# Mutations at the interface between a helical minibinder and the LIN28B cold-shock domain

The binder covered a β-sheet face of the cold-shock domain of human protein lin-28 homolog B (LIN28B), where exposed tryptophan and phenylalanine rings were bordered by a loop methionine and several charged side chains.

Target sequence: RGTGHCKWFNVRMGFGFISMINREGSPLDIPVDVFVHQSKLFMEGFRSLKEGEPVEFTFKKSSKGLESIRVTGP

Starting binder, 81 residues: MEKVTEEDIREVRRIAMRRVYRRSEEKGASREFVEAMEEAFEKLARQLSKKVPRKDFPKEFLKEFNFNFEFALDFELEANQ

Predicted structure:
């Protein structure tokens, strides 16, 4: 459970990264990257993210790092 | 205080893209994937150049970009299995 903003997202490949700045309601000293796939975007219209777009999300820890489960706007 | 220059960005681009092209070729990643990483480079370089001092930029950028790249590469390869 975190909040942050989109670092980059490629609509053609359908993935990108979020920079998490708050985790469990607490700000992070160092932002943490979270992978995002378009299938986890829960928003109306075209499922994509723009650079800098604020997001709220849930995530899981995988062997490679953090991976988003459900991403929404603020 | 020194700011990131265009020459700094060109140098890290050369280093980063060498890895992208080599690793993508080794793993058989698509041309579209490589193009996506080229685009990600430009966005991340612009973002980070505004946030860190010049002396820290090459190391911090390559660390962040390479992490994003390798994560995405592994994801792409697993999705095709």
């Amino acid at each position: 459970r975190g909040t942050g903003h989109c670092k980059w997202f490629n609509v053609r490949m359908g993935f990108g990264f979020i920079s998490m700045i708050n985790r469990e309601g607490s700000p992070l000293d160092i932002p943490v990257d979270v992978f995002v796939h378009q299938s986890k975007l829960f928003m109306e219209g075209f499922r994509s993210l723009k650079e800098g777009e604020p997001v709220e999300f849930t995530f899981k820890k995988s062997s490679k790092g953090l991976e988003s489960i459900r991403v929404t706007g603020p | 205080m020194e700011k990131v220059t265009e020459e700094d960005i060109r140098e890290v681009r050369r280093i980063a893209m060498r890895r992208v092209y080599r690793r993508s070729e080794e793993k058989g990643a698509s041309r579209e994937f490589v193009e996506a990483m080229e685009e990600a480079f430009e966005k991340l370089a612009r973002q980070l150049s505004k946030k860190v001092p010049r002396k820290d930029f090459p190391k911090e950028f390559l660390k962040e970009f390479n992490f994003n790249f390798e994560f995405a590469l592994d994801f792409e390869l697993e999705a095709n299995q």

Binder helix 2 lay against target Trp8, Met13 and Phe15 and made polar contacts with Asn10 and Glu51. Helix 3 covered target Phe17 and Phe35 and formed salt bridges with Lys7 and Lys64. All structures were predicted, and effects on binding were computed from their interfaces rather than measured. Each candidate was built on, and compared with, the best design up to that point, termed the working design.

## 1. D74W, F75E, E78W

With D74W, F75E and E78W in helix 3, the modelled interface deteriorated sharply, and the starting design was retained. Binder Phe75 had rested on target Phe35 and His37; glutamate lost His37 and brought a like charge near target Glu67. Binder Trp74 still touched target Lys64, but position 78 lost its salt bridge to that lysine. Charge repulsion and lost contacts may both have contributed.

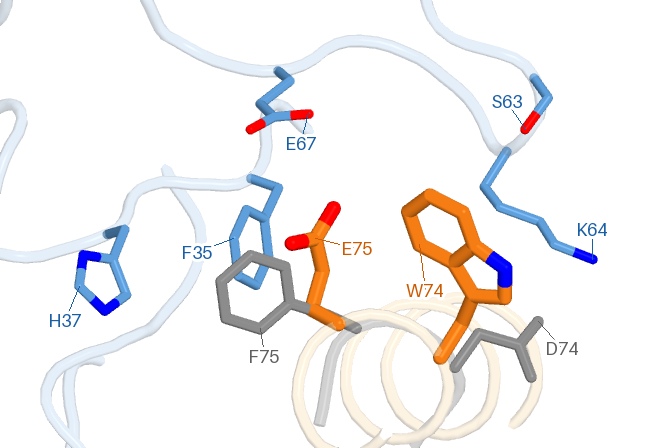
F75E and D74W near target Phe35, His37, Lys64 and Glu67, with old side chains in gray, new ones in orange and target residues in blue. The close-ups each come from a single predicted structure, whose polar contacts are dashed; some don't hold up in repeat predictions, and the text doesn't count them.

## 2. L44I

The helix 2 mutation L44I was predicted to improve binding and was carried forward. Leucine had contacted target Lys7 and Trp8, whereas isoleucine touched only Trp8 in this model. Its β-branched shape may have fitted better beside the indole, although the contacts alone did not explain the gain.

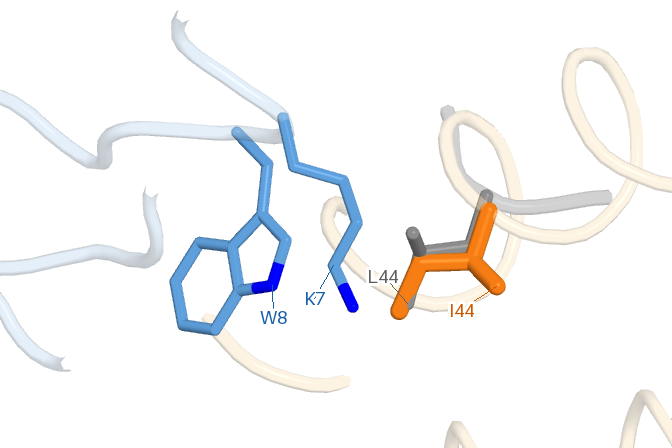
L44I beside target Lys7 and Trp8.

## 3. K43S, E60L, A72S

The candidate carrying K43S, E60L and A72S scored above the working design and replaced it. In binder helix 2, Lys43 had lain against target Trp8 and Glu51; the shorter serine hydrogen-bonded to Glu51 instead. In helix 3, position 72 stayed against target Phe15, and position 60 remained off the interface. The new hydrogen bond may have helped, but the mutations were not tested separately.

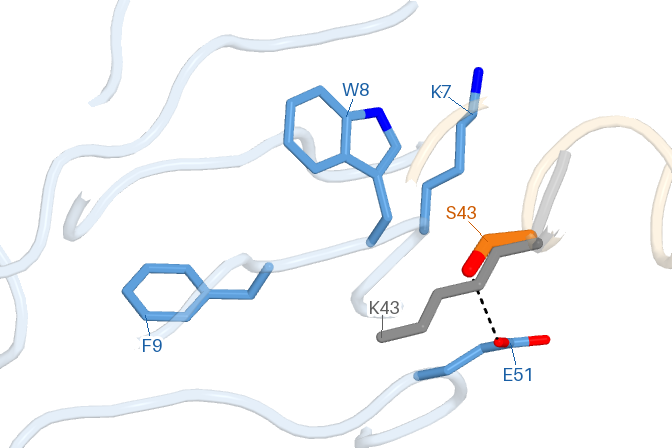
K43S with target Lys7, Trp8, Phe9 and Glu51.

## 4. E11R, E76Y

The modelled interface improved with E11R and E76Y, and both entered the working design. Glu76 in binder helix 3 had only grazed target Met13 and Phe15, whereas tyrosine settled against Met13. Position 11, in helix 1, made no lasting target contact in either form. Aromatic rings pair well with methionine, which offers a plausible explanation, though an indirect effect of E11R was not excluded.

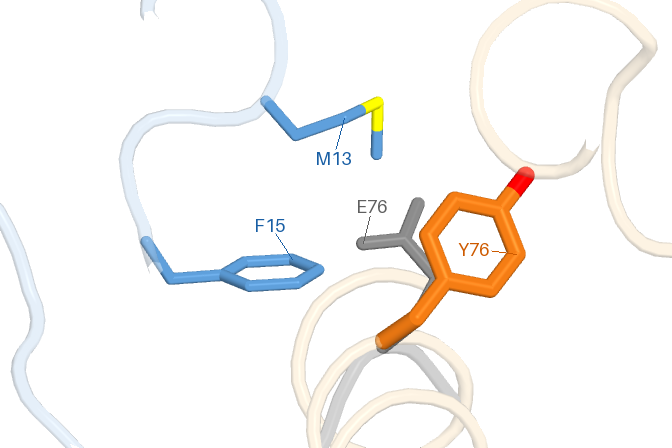
E76Y next to target Met13 and Phe15.

## 5. Y21R, E39Q, P53S

Together, Y21R, E39Q and P53S left predicted binding essentially unchanged and were not kept. Gln39 in binder helix 2 preserved the glutamate's hydrogen bond to target Asn10 and added one to the backbone of target Phe9. Binder positions 21, in helix 1, and 53, in a loop, lay outside the interface. The extra hydrogen bond brought no evident net benefit.

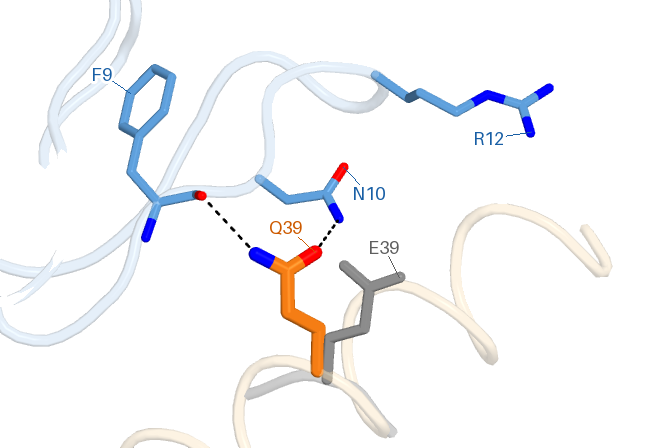
E39Q with target Phe9, Asn10 and Arg12.

## 6. S72L

S72L was predicted to impair binding severely and was discarded. Serine, like alanine before it, had sat against target Phe15, but with leucine the binder could not be placed reliably. This suggested that helix 3 left room for only a small side chain here.

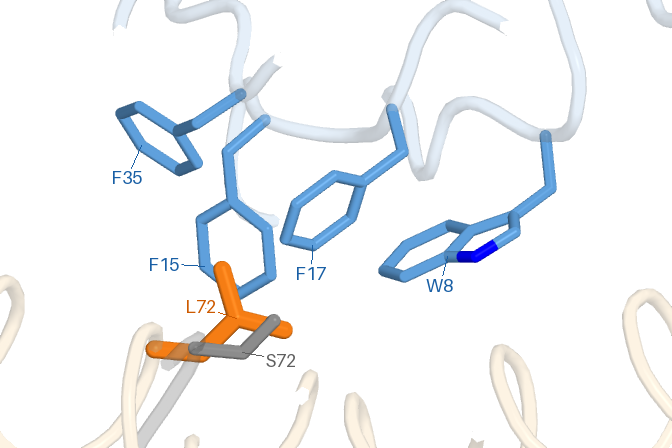
S72L among target Trp8, Phe15, Phe17 and Phe35.

## 7. D74E

The D74E candidate scored about level with the working design and was not adopted. Both acids lay against target Lys64, whose flexible side chain presumably accommodated the extra methylene group.

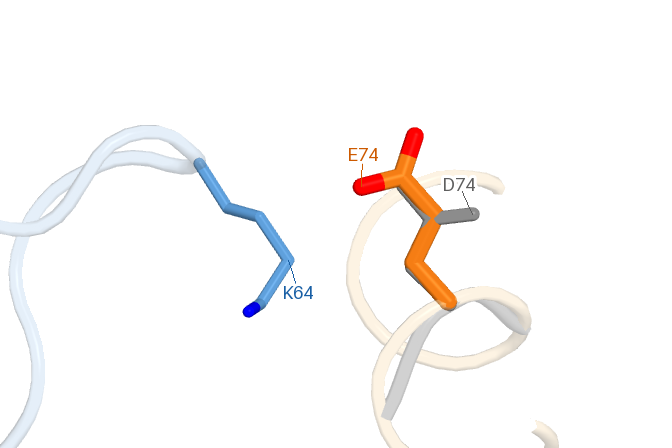
D74E beside target Lys64.

## 8. F33V

After F33V, the design scored far below the working design, so phenylalanine stayed. This helix 2 ring had covered target Met13 and Phe15, and the valine variant gave no dependable binding orientation. Valine was probably too short to span that hydrophobic patch.

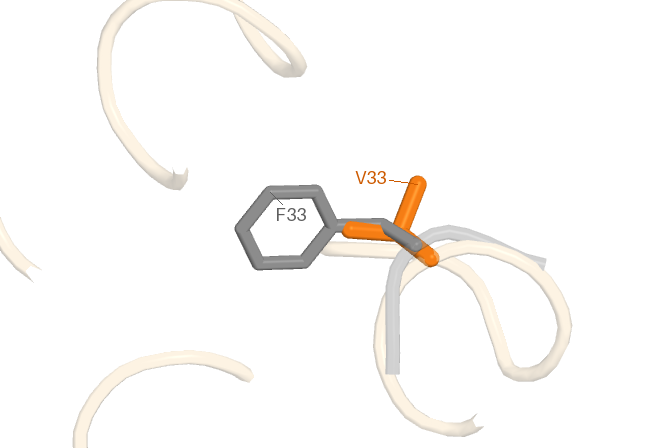
F33V, with the old binder superimposed on the new pose.

## 9. Q47E

Q47E made little difference to predicted binding and was set aside. Gln47 in binder helix 2 had hydrogen-bonded to target Glu51 and the backbone of target Lys7. Glutamate instead formed a salt bridge with that lysine and a hydrogen bond with target His5, apparently exchanging one polar network for another of similar value.

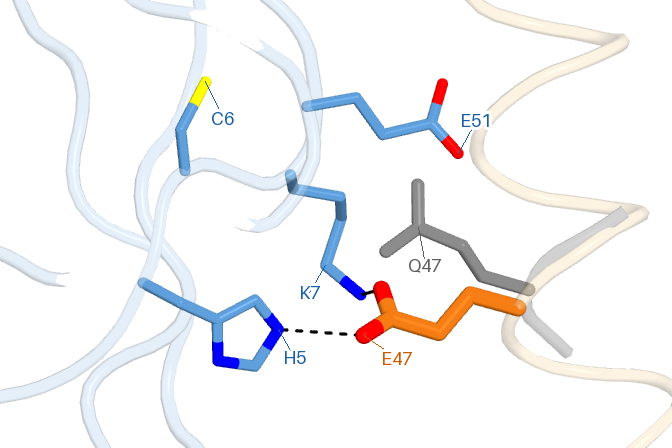
Q47E with target His5, Cys6, Lys7 and Glu51.

## 10. A40W, I44V, N68I

Combining A40W, I44V and N68I caused the modelled interface to deteriorate greatly, and none was retained. Binder Ala40 and Ile44 had both touched target Trp8, while binder Asn68 hydrogen-bonded to target Trp8 and Asp33. The new complex was too uncertain for contacts to be assigned. Crowding at position 40 and the inability of isoleucine's side chain to form hydrogen bonds were both possible causes.

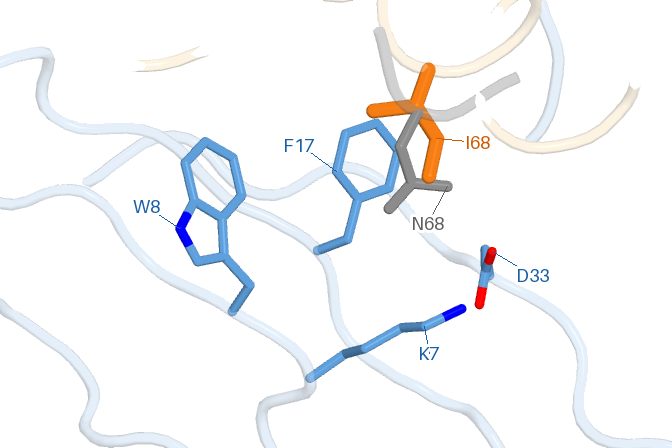
N68I near target Lys7, Trp8, Phe17 and Asp33.

## 11. Y21R, E39Q, L60E

Predicted binding held steady with Y21R, E39Q and L60E, leaving the working design in place. Binder Gln39 again kept the bond to target Asn10 and reached the backbone of target Phe9, while positions 21 and 60 stayed clear of the target. Since candidate 5 behaved similarly with Leu60 present, that leucine had probably contributed little to candidate 3.

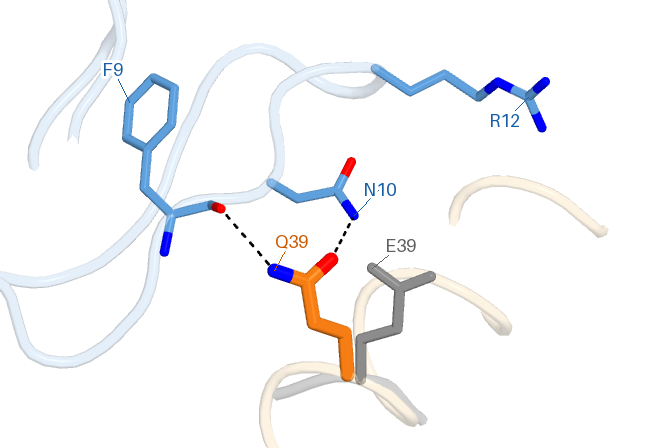
E39Q alongside target Phe9, Asn10 and Arg12.

## 12. F33V, A40L

The pair F33V and A40L was predicted to impair binding strongly and was dropped. Binder Phe33 had contacted target Met13 and Phe15, and binder Ala40 target Trp8; no trustworthy arrangement emerged after their replacement. F33V alone had already caused a large decline, so the effect of A40L could not be distinguished.

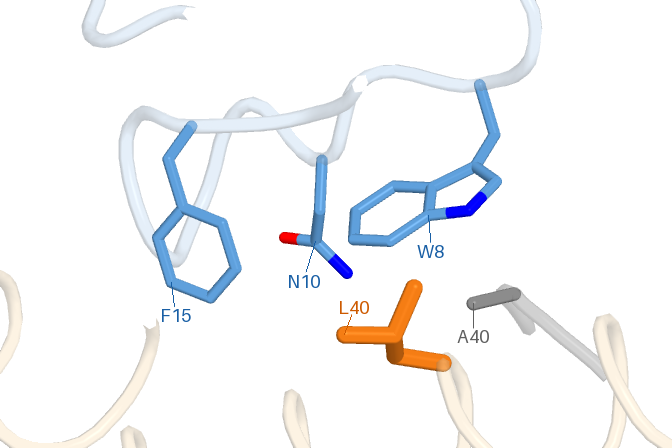
A40L with target Trp8, Asn10 and Phe15.

## 13. A40V, N68S

A candidate with A40V and N68S scored far below the working design and went no further. Binder Val40 still touched target Trp8, and binder Ser68 kept the hydrogen bond to it, but the asparagine's contacts with target Asp33 and Phe17 disappeared. Binder Phe33 and Met37 also lost target Phe15 and Trp8, respectively. Serine may have been too short, valine may have displaced helix 2, or both.

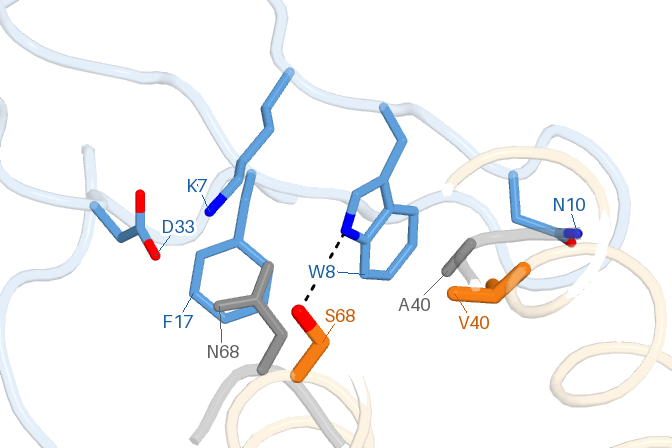
N68S and A40V around target Trp8, Phe17 and Asp33.

## 14. E25K, P53S, F71W

The modelled interface neither improved nor deteriorated appreciably with E25K, P53S and F71W, which were not carried forward. Trp71 in binder helix 3 kept the phenylalanine's contacts with target Phe17, Phe35, Lys64, Gly65 and Glu67 and added Leu66. Binder positions 25 and 53 did not engage the target. Any gain in packing may have been offset as binder Gln47 lost its hydrogen bond to target Glu51, and binder Glu78 its salt bridge to target Lys64.

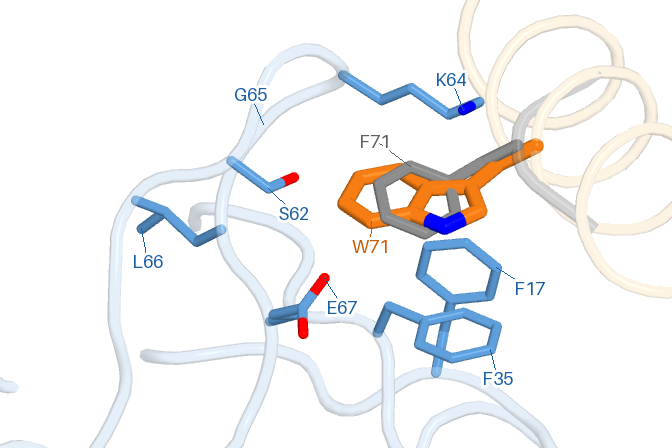
F71W among target Phe17, Phe35, Lys64, Gly65, Leu66 and Glu67.

## 15. S43F, Y76V

S43F with Y76V was predicted to impair binding, and neither was kept. Binder Phe43 lay against target Trp8 and Glu51 without the serine's hydrogen bond, and binder Arg46 lost its salt bridge to the same glutamate. Binder Val76 touched target Phe15 instead of Met13. The decline could have reflected poorer polar pairing, loss of the tyrosine's packing, or a combination.

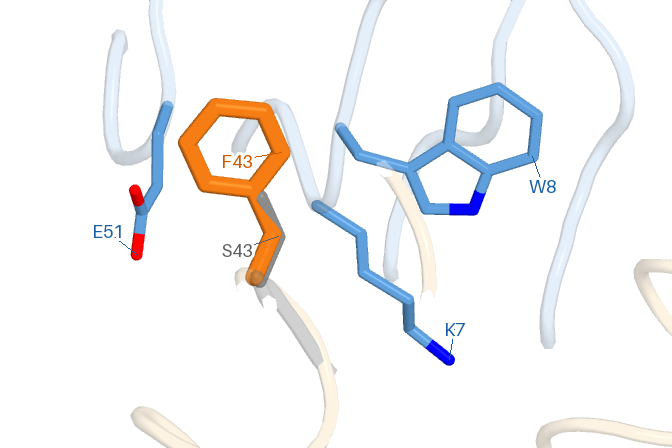
S43F near target Lys7, Trp8 and Glu51.

## 16. K59E

K59E scored on a par with the working design and was not adopted. Neither residue at this helix 3 position made a persistent target contact. The salt bridge to target Lys64 passed from binder Glu78 to Asp74, suggesting that either acid could serve as its partner.

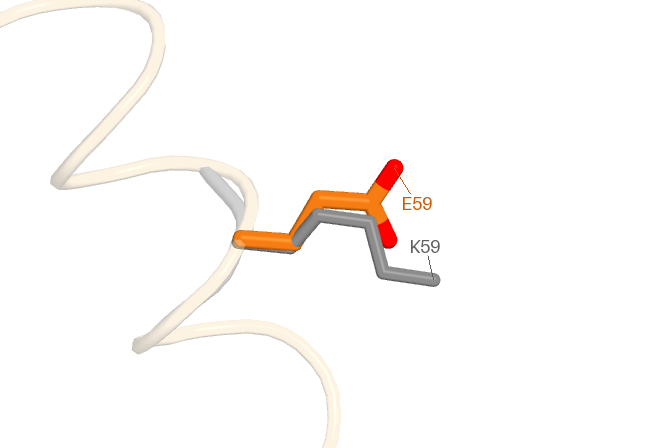
The K59E site on the binder.

## 17. A40W

On its own, A40W made the modelled interface deteriorate markedly, and alanine was retained. Alanine had touched only target Trp8, whereas tryptophan also reached Phe17. However, binder Ile44, Gln47 and Glu64 lost their packing against target Trp8, Glu51 and Lys7, respectively. The bulky indole probably acted as a wedge where helix 2 needed to approach closely.

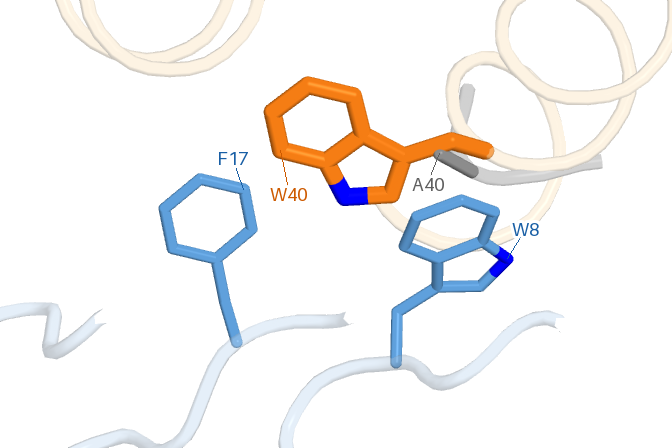
A40W against target Trp8 and Phe17.

## 18. Y21R, F71Y, D74E

With Y21R, F71Y and D74E, the candidate scored far below the working design and was discarded. Binder Tyr71 kept target Phe17 and Gly65 but lost Phe35, Lys64 and Glu67. The binder shifted, and its Phe33 left target Met13 and Phe15. Position 74 still touched target Lys64, and position 21 remained off the interface. Because Y21R and D74E had appeared in neutral candidates, a poorly accommodated tyrosine hydroxyl was a plausible cause, although F71Y was not tested alone.

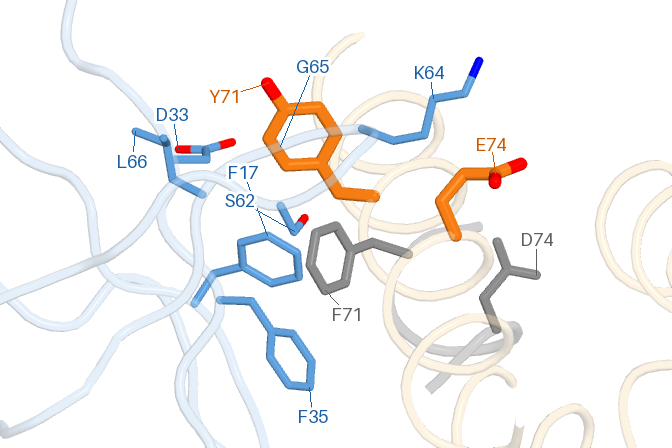
F71Y and D74E with target Phe17, Asp33, Phe35, Lys64 and Gly65.

## Final design and target preferences

Candidate 4 was the best design overall. It carried E11R, K43S, L44I, E60L, A72S and E76Y, scored far above the starting design, and had a confidently predicted interface.

Final sequence: MEKVTEEDIRRVRRIAMRRVYRRSEEKGASREFVEAMEEAFESIARQLSKKVPRKDFPKLFLKEFNFNFEFSLDFYLEANQ

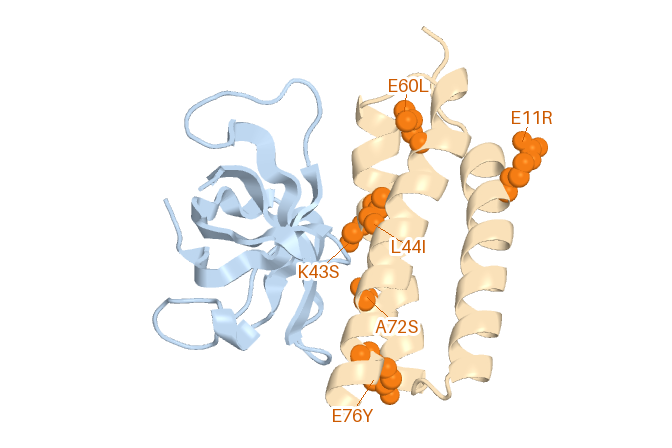
The final complex, with the target in pale blue, the binder in pale orange and side chains that differ from the start as orange spheres.

The predictions favored aromatic side chains over the target's exposed hydrophobic face: binder Phe33 on target Met13 and Phe15, Phe71 on target Phe17 and Phe35, Phe75 on target Phe15, Phe35 and His37, and Tyr76 on target Met13. Tryptophan also appeared acceptable at position 71. Small residues were preferred at binder Ala40, against target Trp8, and Ser72, against target Phe15, while isoleucine was preferred to leucine at position 44.

The favored design also supplied polar partners: binder Asn68 for target Trp8 and Asp33; binder Ser43, Arg46 and Gln47 for target Glu51; and acids for target Lys7 and Lys64. Conservative polar exchanges at binder positions 39, 47 and 74 appeared neutral.

The predictions argued most directly against bulk at binder positions 40 and 72 and against shrinking Phe33. Evidence from combined mutations also discouraged replacing Asn68, placing tyrosine at position 71, or putting an acid at position 75 near target Glu67.